The target is a DUF4873 domain-containing protein from Streptomyces.

Target sequence: MGRYDGPAWVITDGRLYEVIAQLVSFTECKVLVTDPFDGQPMYGTEPRWIGSIDAKTAADAWSMSQADELVIRTHEGGEGRFTVTRGGDLASSELMIAGYGSPPFHDDTEPGPT

Starting minibinder sequence: SFLDGLNKEQVQVLMRILMAAFKAVARVLKRPGLGERQERELTAMAVALFAMYERQNRAWNRKAEEERRRAAN

A model of the two together, with the target as the first chain:
Amino acid sequence: MGRYDGPAWVITDGRLYEVIAQLVSFTECKVLVTDPFDGQPMYGTEPRWIGSIDAKTAADAWSMSQADELVIRTHEGGEGRFTVTRGGDLASSELMIAGYGSPPFHDDTEPGPT
Amino acid sequence: SFLDGLNKEQVQVLMRILMAAFKAVARVLKRPGLGERQERELTAMAVALFAMYERQNRAWNRKAEEERRRAAN
Repeated sequence: MGRYDGPAWVITDGRLYEVIAQLVSFTECKVLVTDPFDGQPMYGTEPRWIGSIDAKTAADAWSMSQADELVIRTHEGGEGRFTVTRGGDLASSELMIAGYGSPPFHDDTEPGPT
Repeated sequence: SFLDGLNKEQVQVLMRILMAAFKAVARVLKRPGLGERQERELTAMAVALFAMYERQNRAWNRKAEEERRRAAN
């Protein structure tokens, strides 16, 4: 489990947006393979991450919500692809997001330098 | 569900409440001194709020689509 709360960048095809992000990671249990001898599932864990981003303007949020490919880069240097929850309150500069793959931040709760 | 009676604007208010609650939980998770159980419980709460937000967003989109169809004939 991990969290991130701070400035970040959203990168989409030739554009870069400054945002403030609140991200949370968690572990999801998934069936990886089926055991060939007894048919029992073999389980593994996979990190997941979700959050909110605050754009500088509602126009920036709208532009990000329309993009097909979105990457967030945190100040920790991690990058992750994500989707935006589309529709809803488009007058806001805030977006809820769901990440793909590994979180772009530290997913254990250890105190950092700051 | 019971929420099918809400109009699009009421669903939007609920979505804003859920967003604010998610952000508040995420900020509490940043605080030092939390135990592992507290972190797990707050993380589960954040995940639940996110899921509720997505459910309301789907409801909002359905109502907006209904409005577009009525306006277009």

All structures here are computed rather than measured, and every effect on binding is a prediction drawn from them.

## Round 1: Lys30

The binder receives alanine in place of Lys30, a helix 1 residue that rests against target Asp5 and hydrogen-bonds to its backbone. The model suggests that the mutation raises affinity, and the variant becomes the incumbent, the best design so far and the base for further mutations. Ala30 only grazes target Arg3 and Asp5, and binder Asn61 loses its hydrogen bond to the backbone of target Arg86. These losses do not explain the gain.

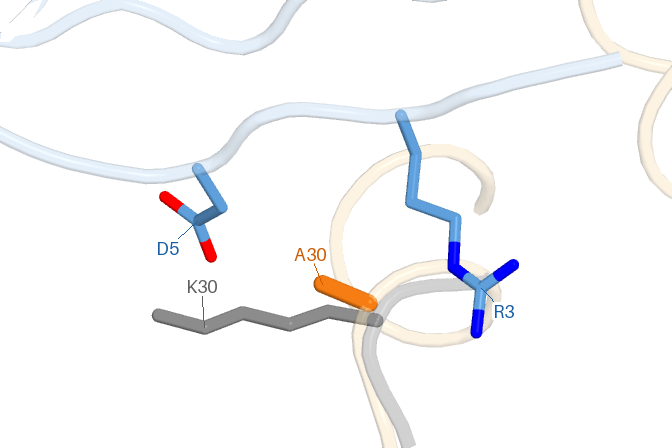
Alanine (orange) in place of Lys30 (gray), with target Arg3 and Asp5 in blue. Throughout, dashed lines are the polar contacts of just the one model drawn; the discussion ignores those that don't recur across predictions.

## Round 2: Ala26 and Arg27

Helix 1 takes glutamate in place of Ala26 and lysine in place of Arg27. Ala26 lightly contacts target Gln22 and Val24, while Arg27 brushes target Asp5, Gln22 and Asp54. The pair seems to diminish predicted affinity sharply and is dropped. The variant cannot be placed reliably on the target, so its contacts are unknown. Added negative charge near the two aspartates may be unfavorable, but neither mutation is tested alone.

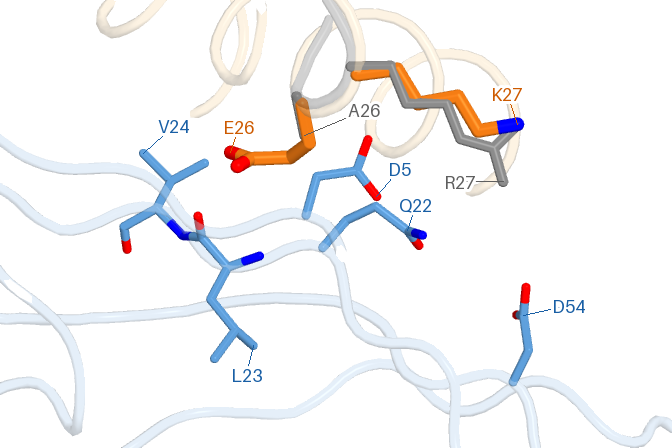
Glutamate in place of Ala26 and lysine in place of Arg27, overlaid on the incumbent's pose near target Asp5, Gln22, Val24 and Asp54.

## Round 3: Asn57

Serine goes in place of Asn57, which lies in helix 2, touches target Thr85 and hydrogen-bonds to the backbone of target Arg86. Relative to the incumbent, predicted binding improves, and the mutation is kept. Ser57 gives up the Thr85 contact but retains the hydrogen bond, and binder Asn61 regains its own bond to the same backbone. The shorter side chain may let both residues engage this target loop.

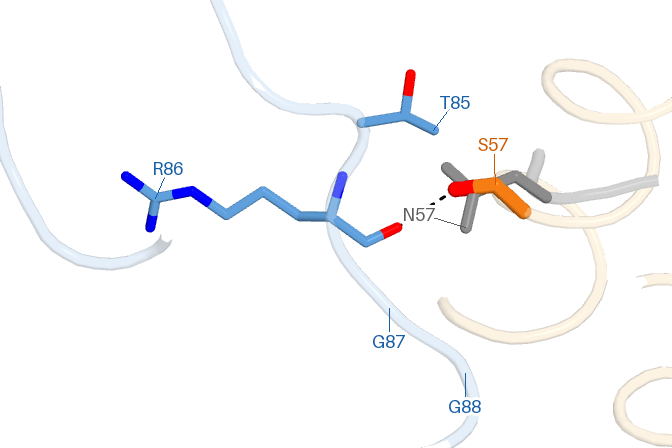
Serine in place of Asn57, beside target Thr85, Arg86, Gly87 and Gly88.

## Round 4: Phe50

This round puts asparagine in place of Phe50, whose ring extends from helix 2 onto target Ile50, Met96, Ile97 and Ala98. The mutation is worth a look because it hardly moves predicted binding, and the incumbent stands. Asn50 contacts only target Ile50, while binder Arg27 gains a salt bridge to target Asp54. Either the ring's packing contributes little or the new bridge offsets its loss.

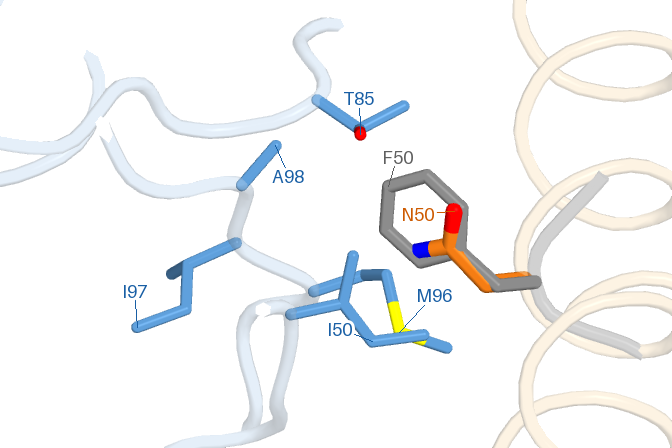
Asparagine in place of Phe50, with target Ile50, Met96, Ile97 and Ala98.

## Round 5: Tyr53

Helix 2 takes methionine in place of Tyr53, which lies against target Thr85 and Met96. From what the model says, this likely diminishes binding, so tyrosine stays. Met53 keeps only the Met96 contact, and among several shifts in helix 1, binder Arg16 loses its salt bridge to target Asp89. A flexible chain probably spans the two target residues less well than the broad ring.

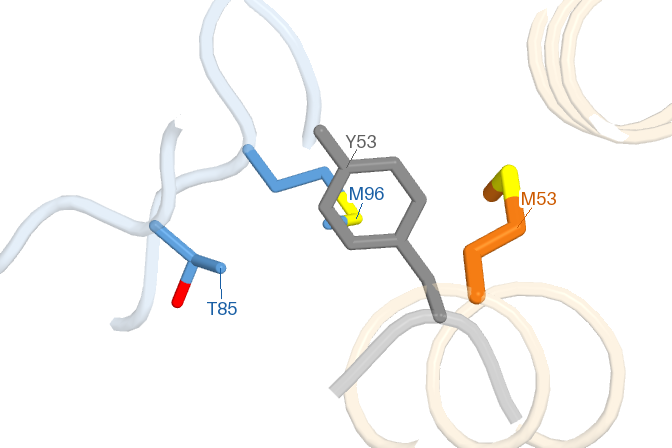
Methionine in place of Tyr53, with target Thr85 and Met96.

## Round 6: Met19

The mutation is arginine in place of Met19, a helix 1 residue lying along target Glu94, Leu95 and Met96. The model suggests that affinity stays about where it was, and the incumbent is retained. Arg19 loses Leu95 but still touches the other two, adding salt bridges to target Asp89 and Glu94 and a hydrogen bond to target Ser92. The cost of stripping water from these charges may cancel their attraction.

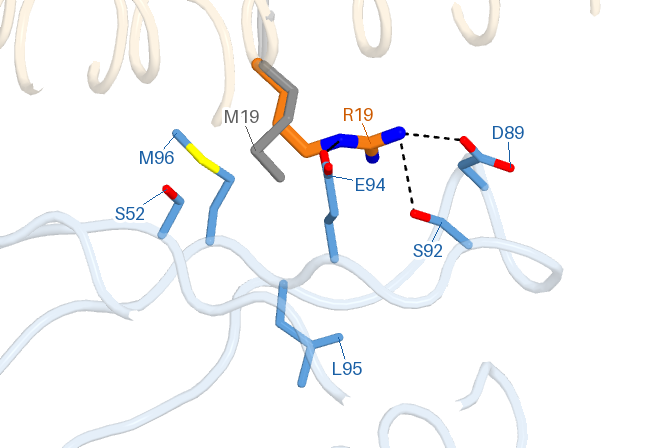
Arginine in place of Met19, near target Asp89, Ser92, Glu94 and Met96.

## Round 7: Val47

Tyrosine is tried in place of Val47, which meets target Phe26 from helix 2. It seems to leave modeled affinity intact and is not adopted. Tyr47 leans on target Phe26 and Ile50 and hydrogen-bonds to the target backbone at Phe26, Pro47 and Arg48. Binder Thr43 shifts from target Met1 to Phe26, and binder Phe50 loses target Ile97, so gains and losses may balance.

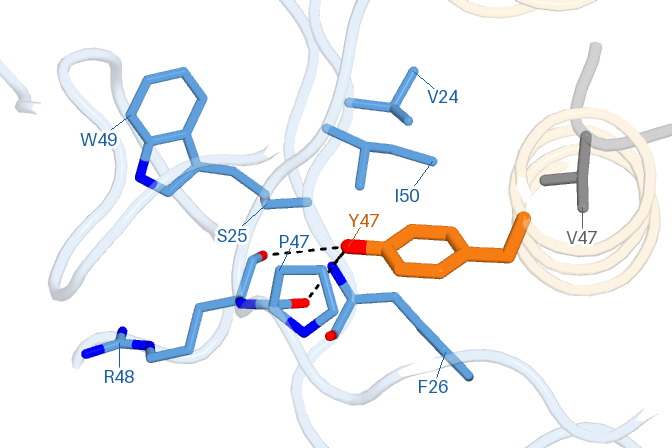
Tyrosine in place of Val47, with target Phe26, Pro47, Arg48 and Ile50.

## Round 8: Met19

The binder takes leucine in place of Met19, again altering the contact with target Glu94, Leu95 and Met96. Relative to the incumbent, computed binding is essentially unchanged, and methionine remains. Leu19 keeps Glu94 and Met96, and binder Lys23 picks up target Gln22. As with arginine, the Leu95 contact appears dispensable.

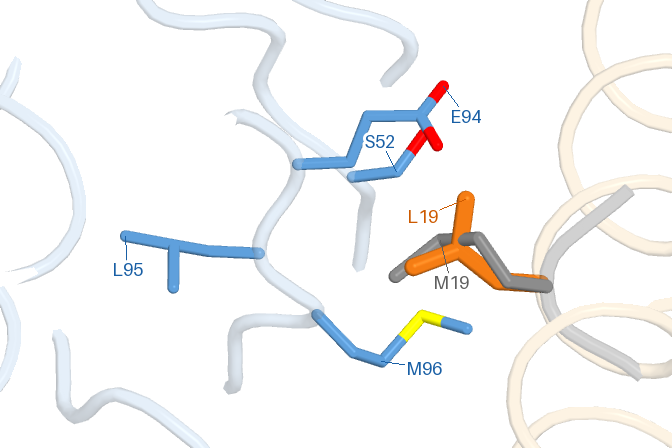
Leucine in place of Met19, beside target Glu94, Leu95 and Met96.

## Round 9: Tyr53

Asparagine goes in place of Tyr53, the binder ring covering target Thr85 and Met96. The mutation merits attention because it severely impairs predicted binding, and it is discarded. Asn53 scarcely reaches target Arg86 and Met96, and binder Gln12 and Trp60 lose packing against the target loop from Gly87 to Asp89. Together with the milder loss for methionine, this suggests that the position needs a large side chain with ample nonpolar surface.

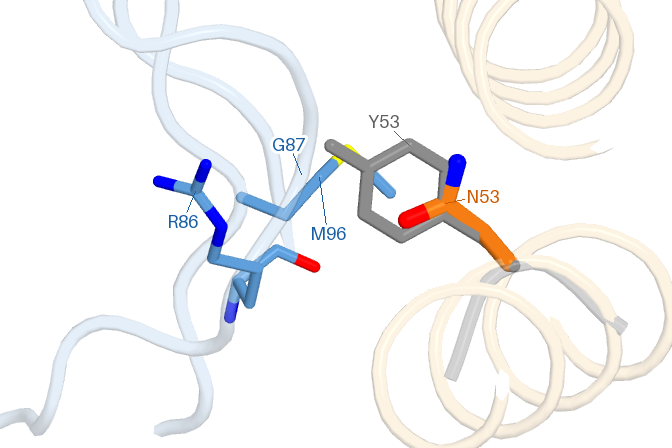
Asparagine in place of Tyr53, with the incumbent overlaid on the new pose near target Arg86, Gly87 and Met96.

## Round 10: Leu18 and Phe50

This round combines alanine in place of Leu18 with histidine in place of Phe50. Leu18, in helix 1, has no consistent target contact, whereas Phe50 touches target Ile50, Met96, Ile97 and Ala98. According to the model, the pair likely enhances binding, and both mutations enter the incumbent.

Ala18 likewise makes no lasting contact. His50 still sits against target Ile50 and Met96 and now hydrogen-bonds to the backbone of target Ile97. A ring that both packs and satisfies a polar backbone group plausibly suits this strand, although the gain cannot be assigned to either mutation alone.

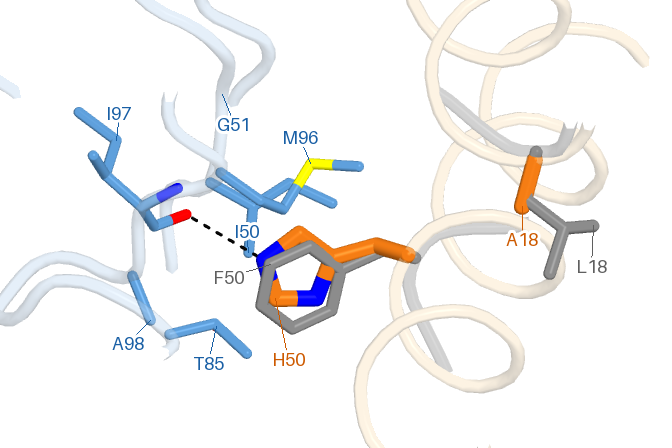
Histidine in place of Phe50 and alanine in place of Leu18, with target Ile50, Met96, Ile97 and Ala98.

## Round 11: Lys23 and Glu54

The binder receives arginine in place of Lys23 and isoleucine in place of Glu54. Lys23 forms salt bridges from helix 1 to target Asp54 and Glu94, while Glu54, in helix 2, skims target Thr85 and Ala98. The model suggests that affinity is much as before, so neither is kept. Arg23 preserves both bridges and adds hydrogen bonds to target Gln22 and Ser52, and Ile54 settles against target Thr85. The extra contacts bring no evident benefit, though opposing effects could be hidden in the pair.

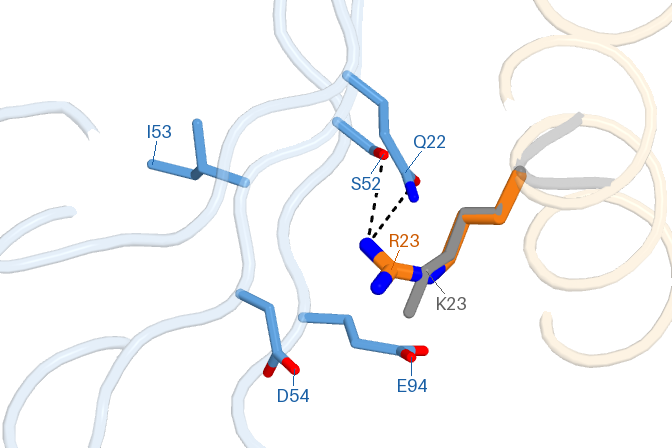
Arginine in place of Lys23, with target Gln22, Ser52, Asp54 and Glu94.

## Round 12: Phe22

Helix 1 takes valine in place of Phe22, which covers target Ile50, Gly51, Ser52 and Met96. The mutation seems to diminish predicted affinity and is set aside. Val22 reaches only Met96. Because glycine has no side chain, the target strand probably offers a flat patch at Gly51 that a ring can cover and a short, branched residue cannot.

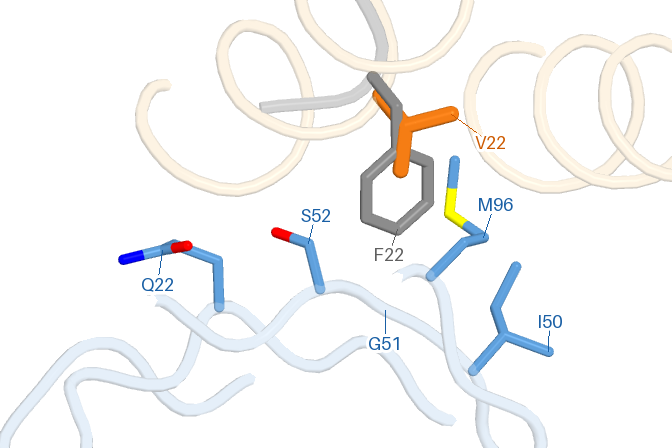
Valine in place of Phe22, with target Ile50, Gly51, Ser52 and Met96.

## Round 13: Met15 and Phe22

The mutations, both in helix 1, are glutamate in place of Met15 and proline in place of Phe22. Met15 touches target Gly88, and Phe22 lies over target Ile50, Gly51, Ser52 and Met96. Relative to the incumbent, predicted binding deteriorates greatly, and the pair is rejected. No dependable bound arrangement emerges. Proline removes the ring and may distort the helix, while glutamate may be repelled by target Asp89, but their effects cannot be separated.

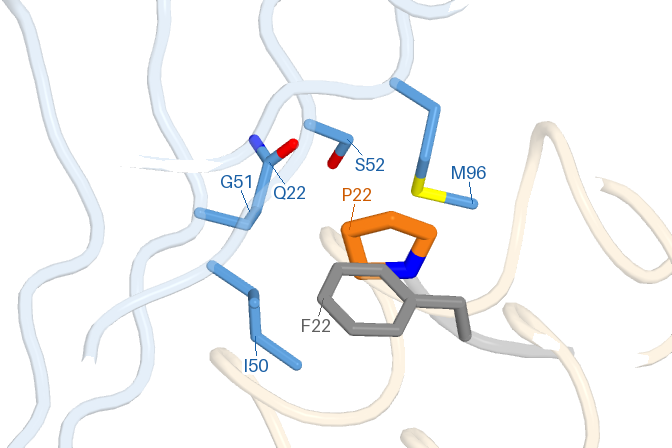
Proline in place of Phe22, superimposed on the incumbent's pose near target Ile50, Gly51, Ser52 and Met96.

## Round 14: Met19

Lysine is tried in place of Met19, the binder residue alongside target Glu94, Leu95 and Met96. The mutation is of interest because predicted binding barely responds, and the incumbent holds. Lys19 touches target Glu94 and Met96, hydrogen-bonds to Ser92 and the Glu94 backbone, and forms a salt bridge with Asp89. Meanwhile, binder Arg16 and Lys23 lose their bridges to target Asp89 and Glu94, respectively. The new charge may simply compete for partners that are already engaged.

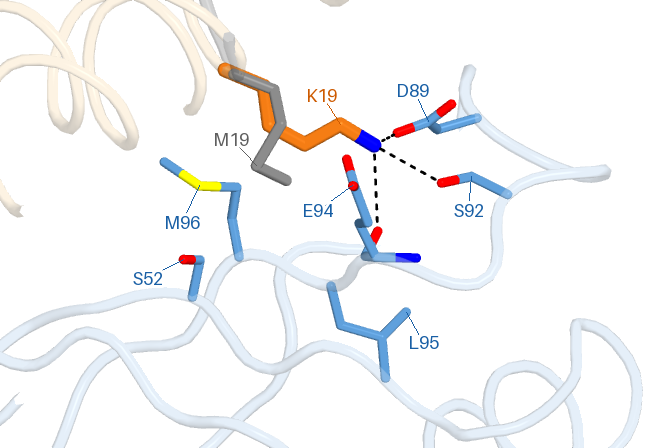
Lysine in place of Met19, near target Asp89, Ser92, Glu94 and Met96.

## Round 15: Glu39

Helix 2 takes aspartate in place of Glu39, which forms a salt bridge with target Arg3 but lies near the like charge of target Asp108. From what the model says, this likely has little effect on binding, and glutamate stays. Asp39 keeps the bridge and avoids Asp108, while binder Arg40 loses contact with target Met1. Any relief from repulsion appears small or offset.

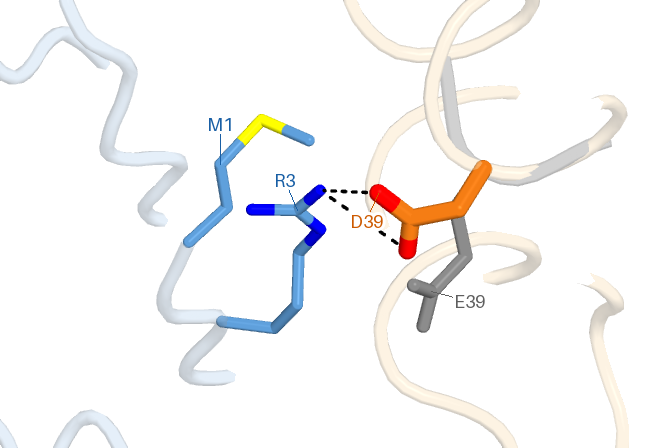
Aspartate in place of Glu39, with target Met1 and Arg3.

## Round 16: Trp60

Phenylalanine goes in place of Trp60, a helix 2 residue resting on the target loop at Gly87 and Gly88. The model suggests that affinity remains roughly level, and the mutation is not carried forward. Phe60 touches only Gly88, against which binder Gln12 no longer packs. A smaller aromatic ring seems sufficient here.

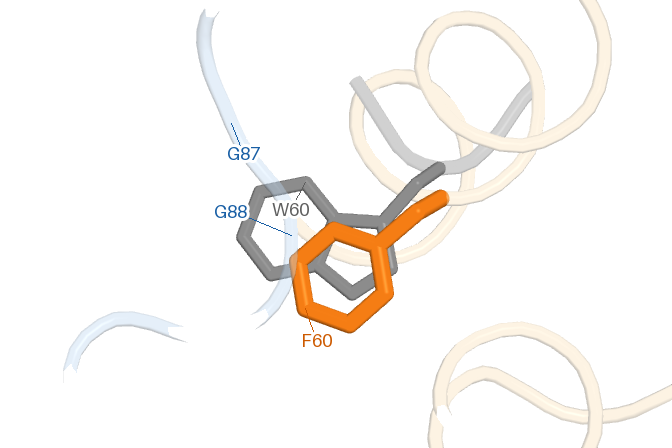
Phenylalanine in place of Trp60, beside target Gly87 and Gly88.

## Round 17: His50

The binder receives methionine in place of His50, which contacts target Ile50 and Met96 and hydrogen-bonds to the backbone of target Ile97. The mutation seems to reduce computed affinity, so histidine is retained. Met50 fits against target Ile50, Gly51 and Met96 but lacks the hydrogen bond. Since asparagine roughly matches phenylalanine with much less packing, this backbone bond may matter more than added nonpolar contact.

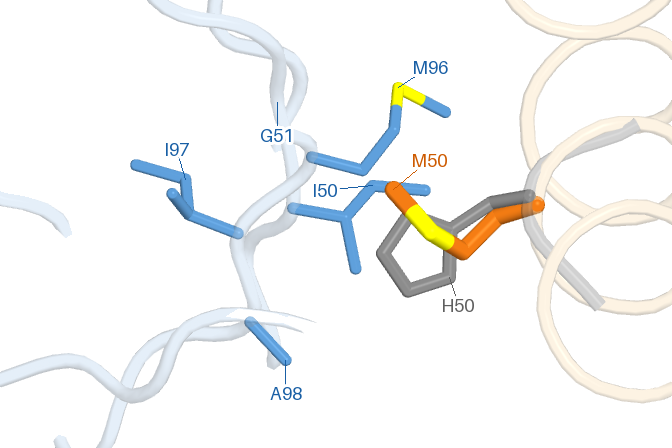
Methionine in place of His50, with target Ile50, Gly51, Met96 and Ile97.

## Round 18: Ala26

Helix 1 takes tryptophan in place of Ala26, which makes only glancing contact with target Gln22 and Val24. Relative to the incumbent, predicted binding stays about the same, and alanine remains. Trp26 spreads over target Arg3, Asp5, Gln22 and Leu23. Among other shifts, binder Phe22 loses target Ile50 and binder Arg16 loses its bridge to target Asp89. The bulky ring may win its contacts at the expense of others along the helix.

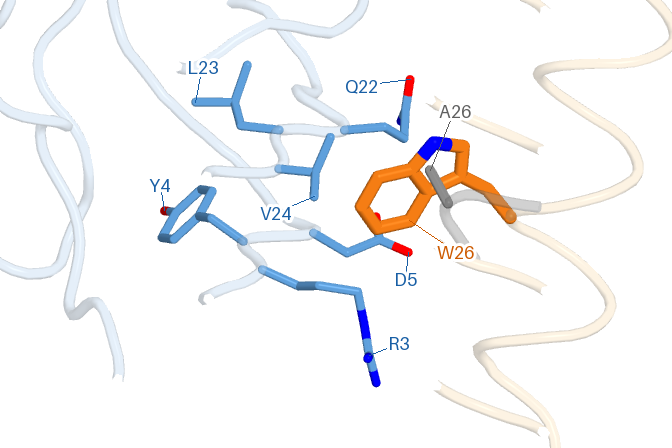
Tryptophan in place of Ala26, with target Arg3, Asp5, Gln22 and Leu23.

## Final design and target preferences

The best design overall is the incumbent from round 10, which is predicted to bind far better than the start. It carries alanine in place of both Leu18 and Lys30, histidine in place of Phe50 and serine in place of Asn57.

Final sequence: SFLDGLNKEQVQVLMRIAMAAFKAVARVLARPGLGERQERELTAMAVALHAMYERQSRAWNRKAEEERRRAAN

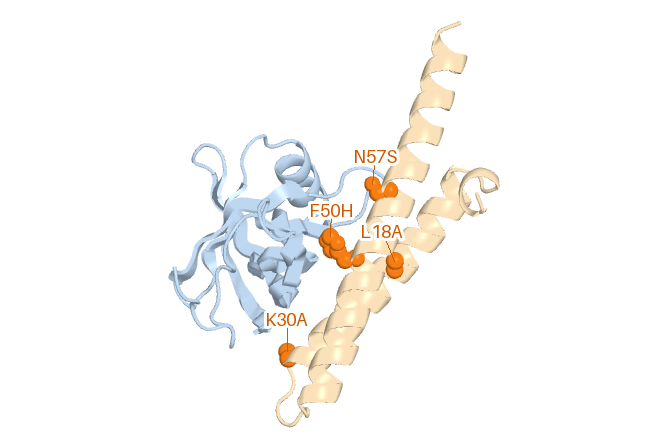
The final complex, with the target in pale blue, the binder in pale orange and side chains that differ from the start as orange spheres.

The predictions favor a binder that lays rings across the target's strands around Met96. Binder Phe22 covers target Ile50 to Ser52, and binder Tyr53 spans target Thr85 and Met96. Both positions appear to need a large aromatic side chain. At binder position 50, the preference is for histidine, probably because it combines packing with a hydrogen bond to the backbone of target Ile97.

Along the target loop from Arg86 to Gly88, the models favor a small hydrogen-bonding residue at binder position 57 and accept either tryptophan or phenylalanine at 60. Elsewhere on the binder, alanine is preferred to lysine at 30, and Arg16, Lys23 and Glu39 supply charges complementary to the target. Binder position 19 accepts nonpolar or positive side chains, and 26 and 47 tolerate large rings, all without a predicted gain.

The predictions argue against replacing the rings at binder positions 22 and 53 with smaller or flexible side chains, and against trading His50 for methionine. Glutamate at 15 or 26 and proline at 22 also warrant caution, although that evidence comes only from paired mutations.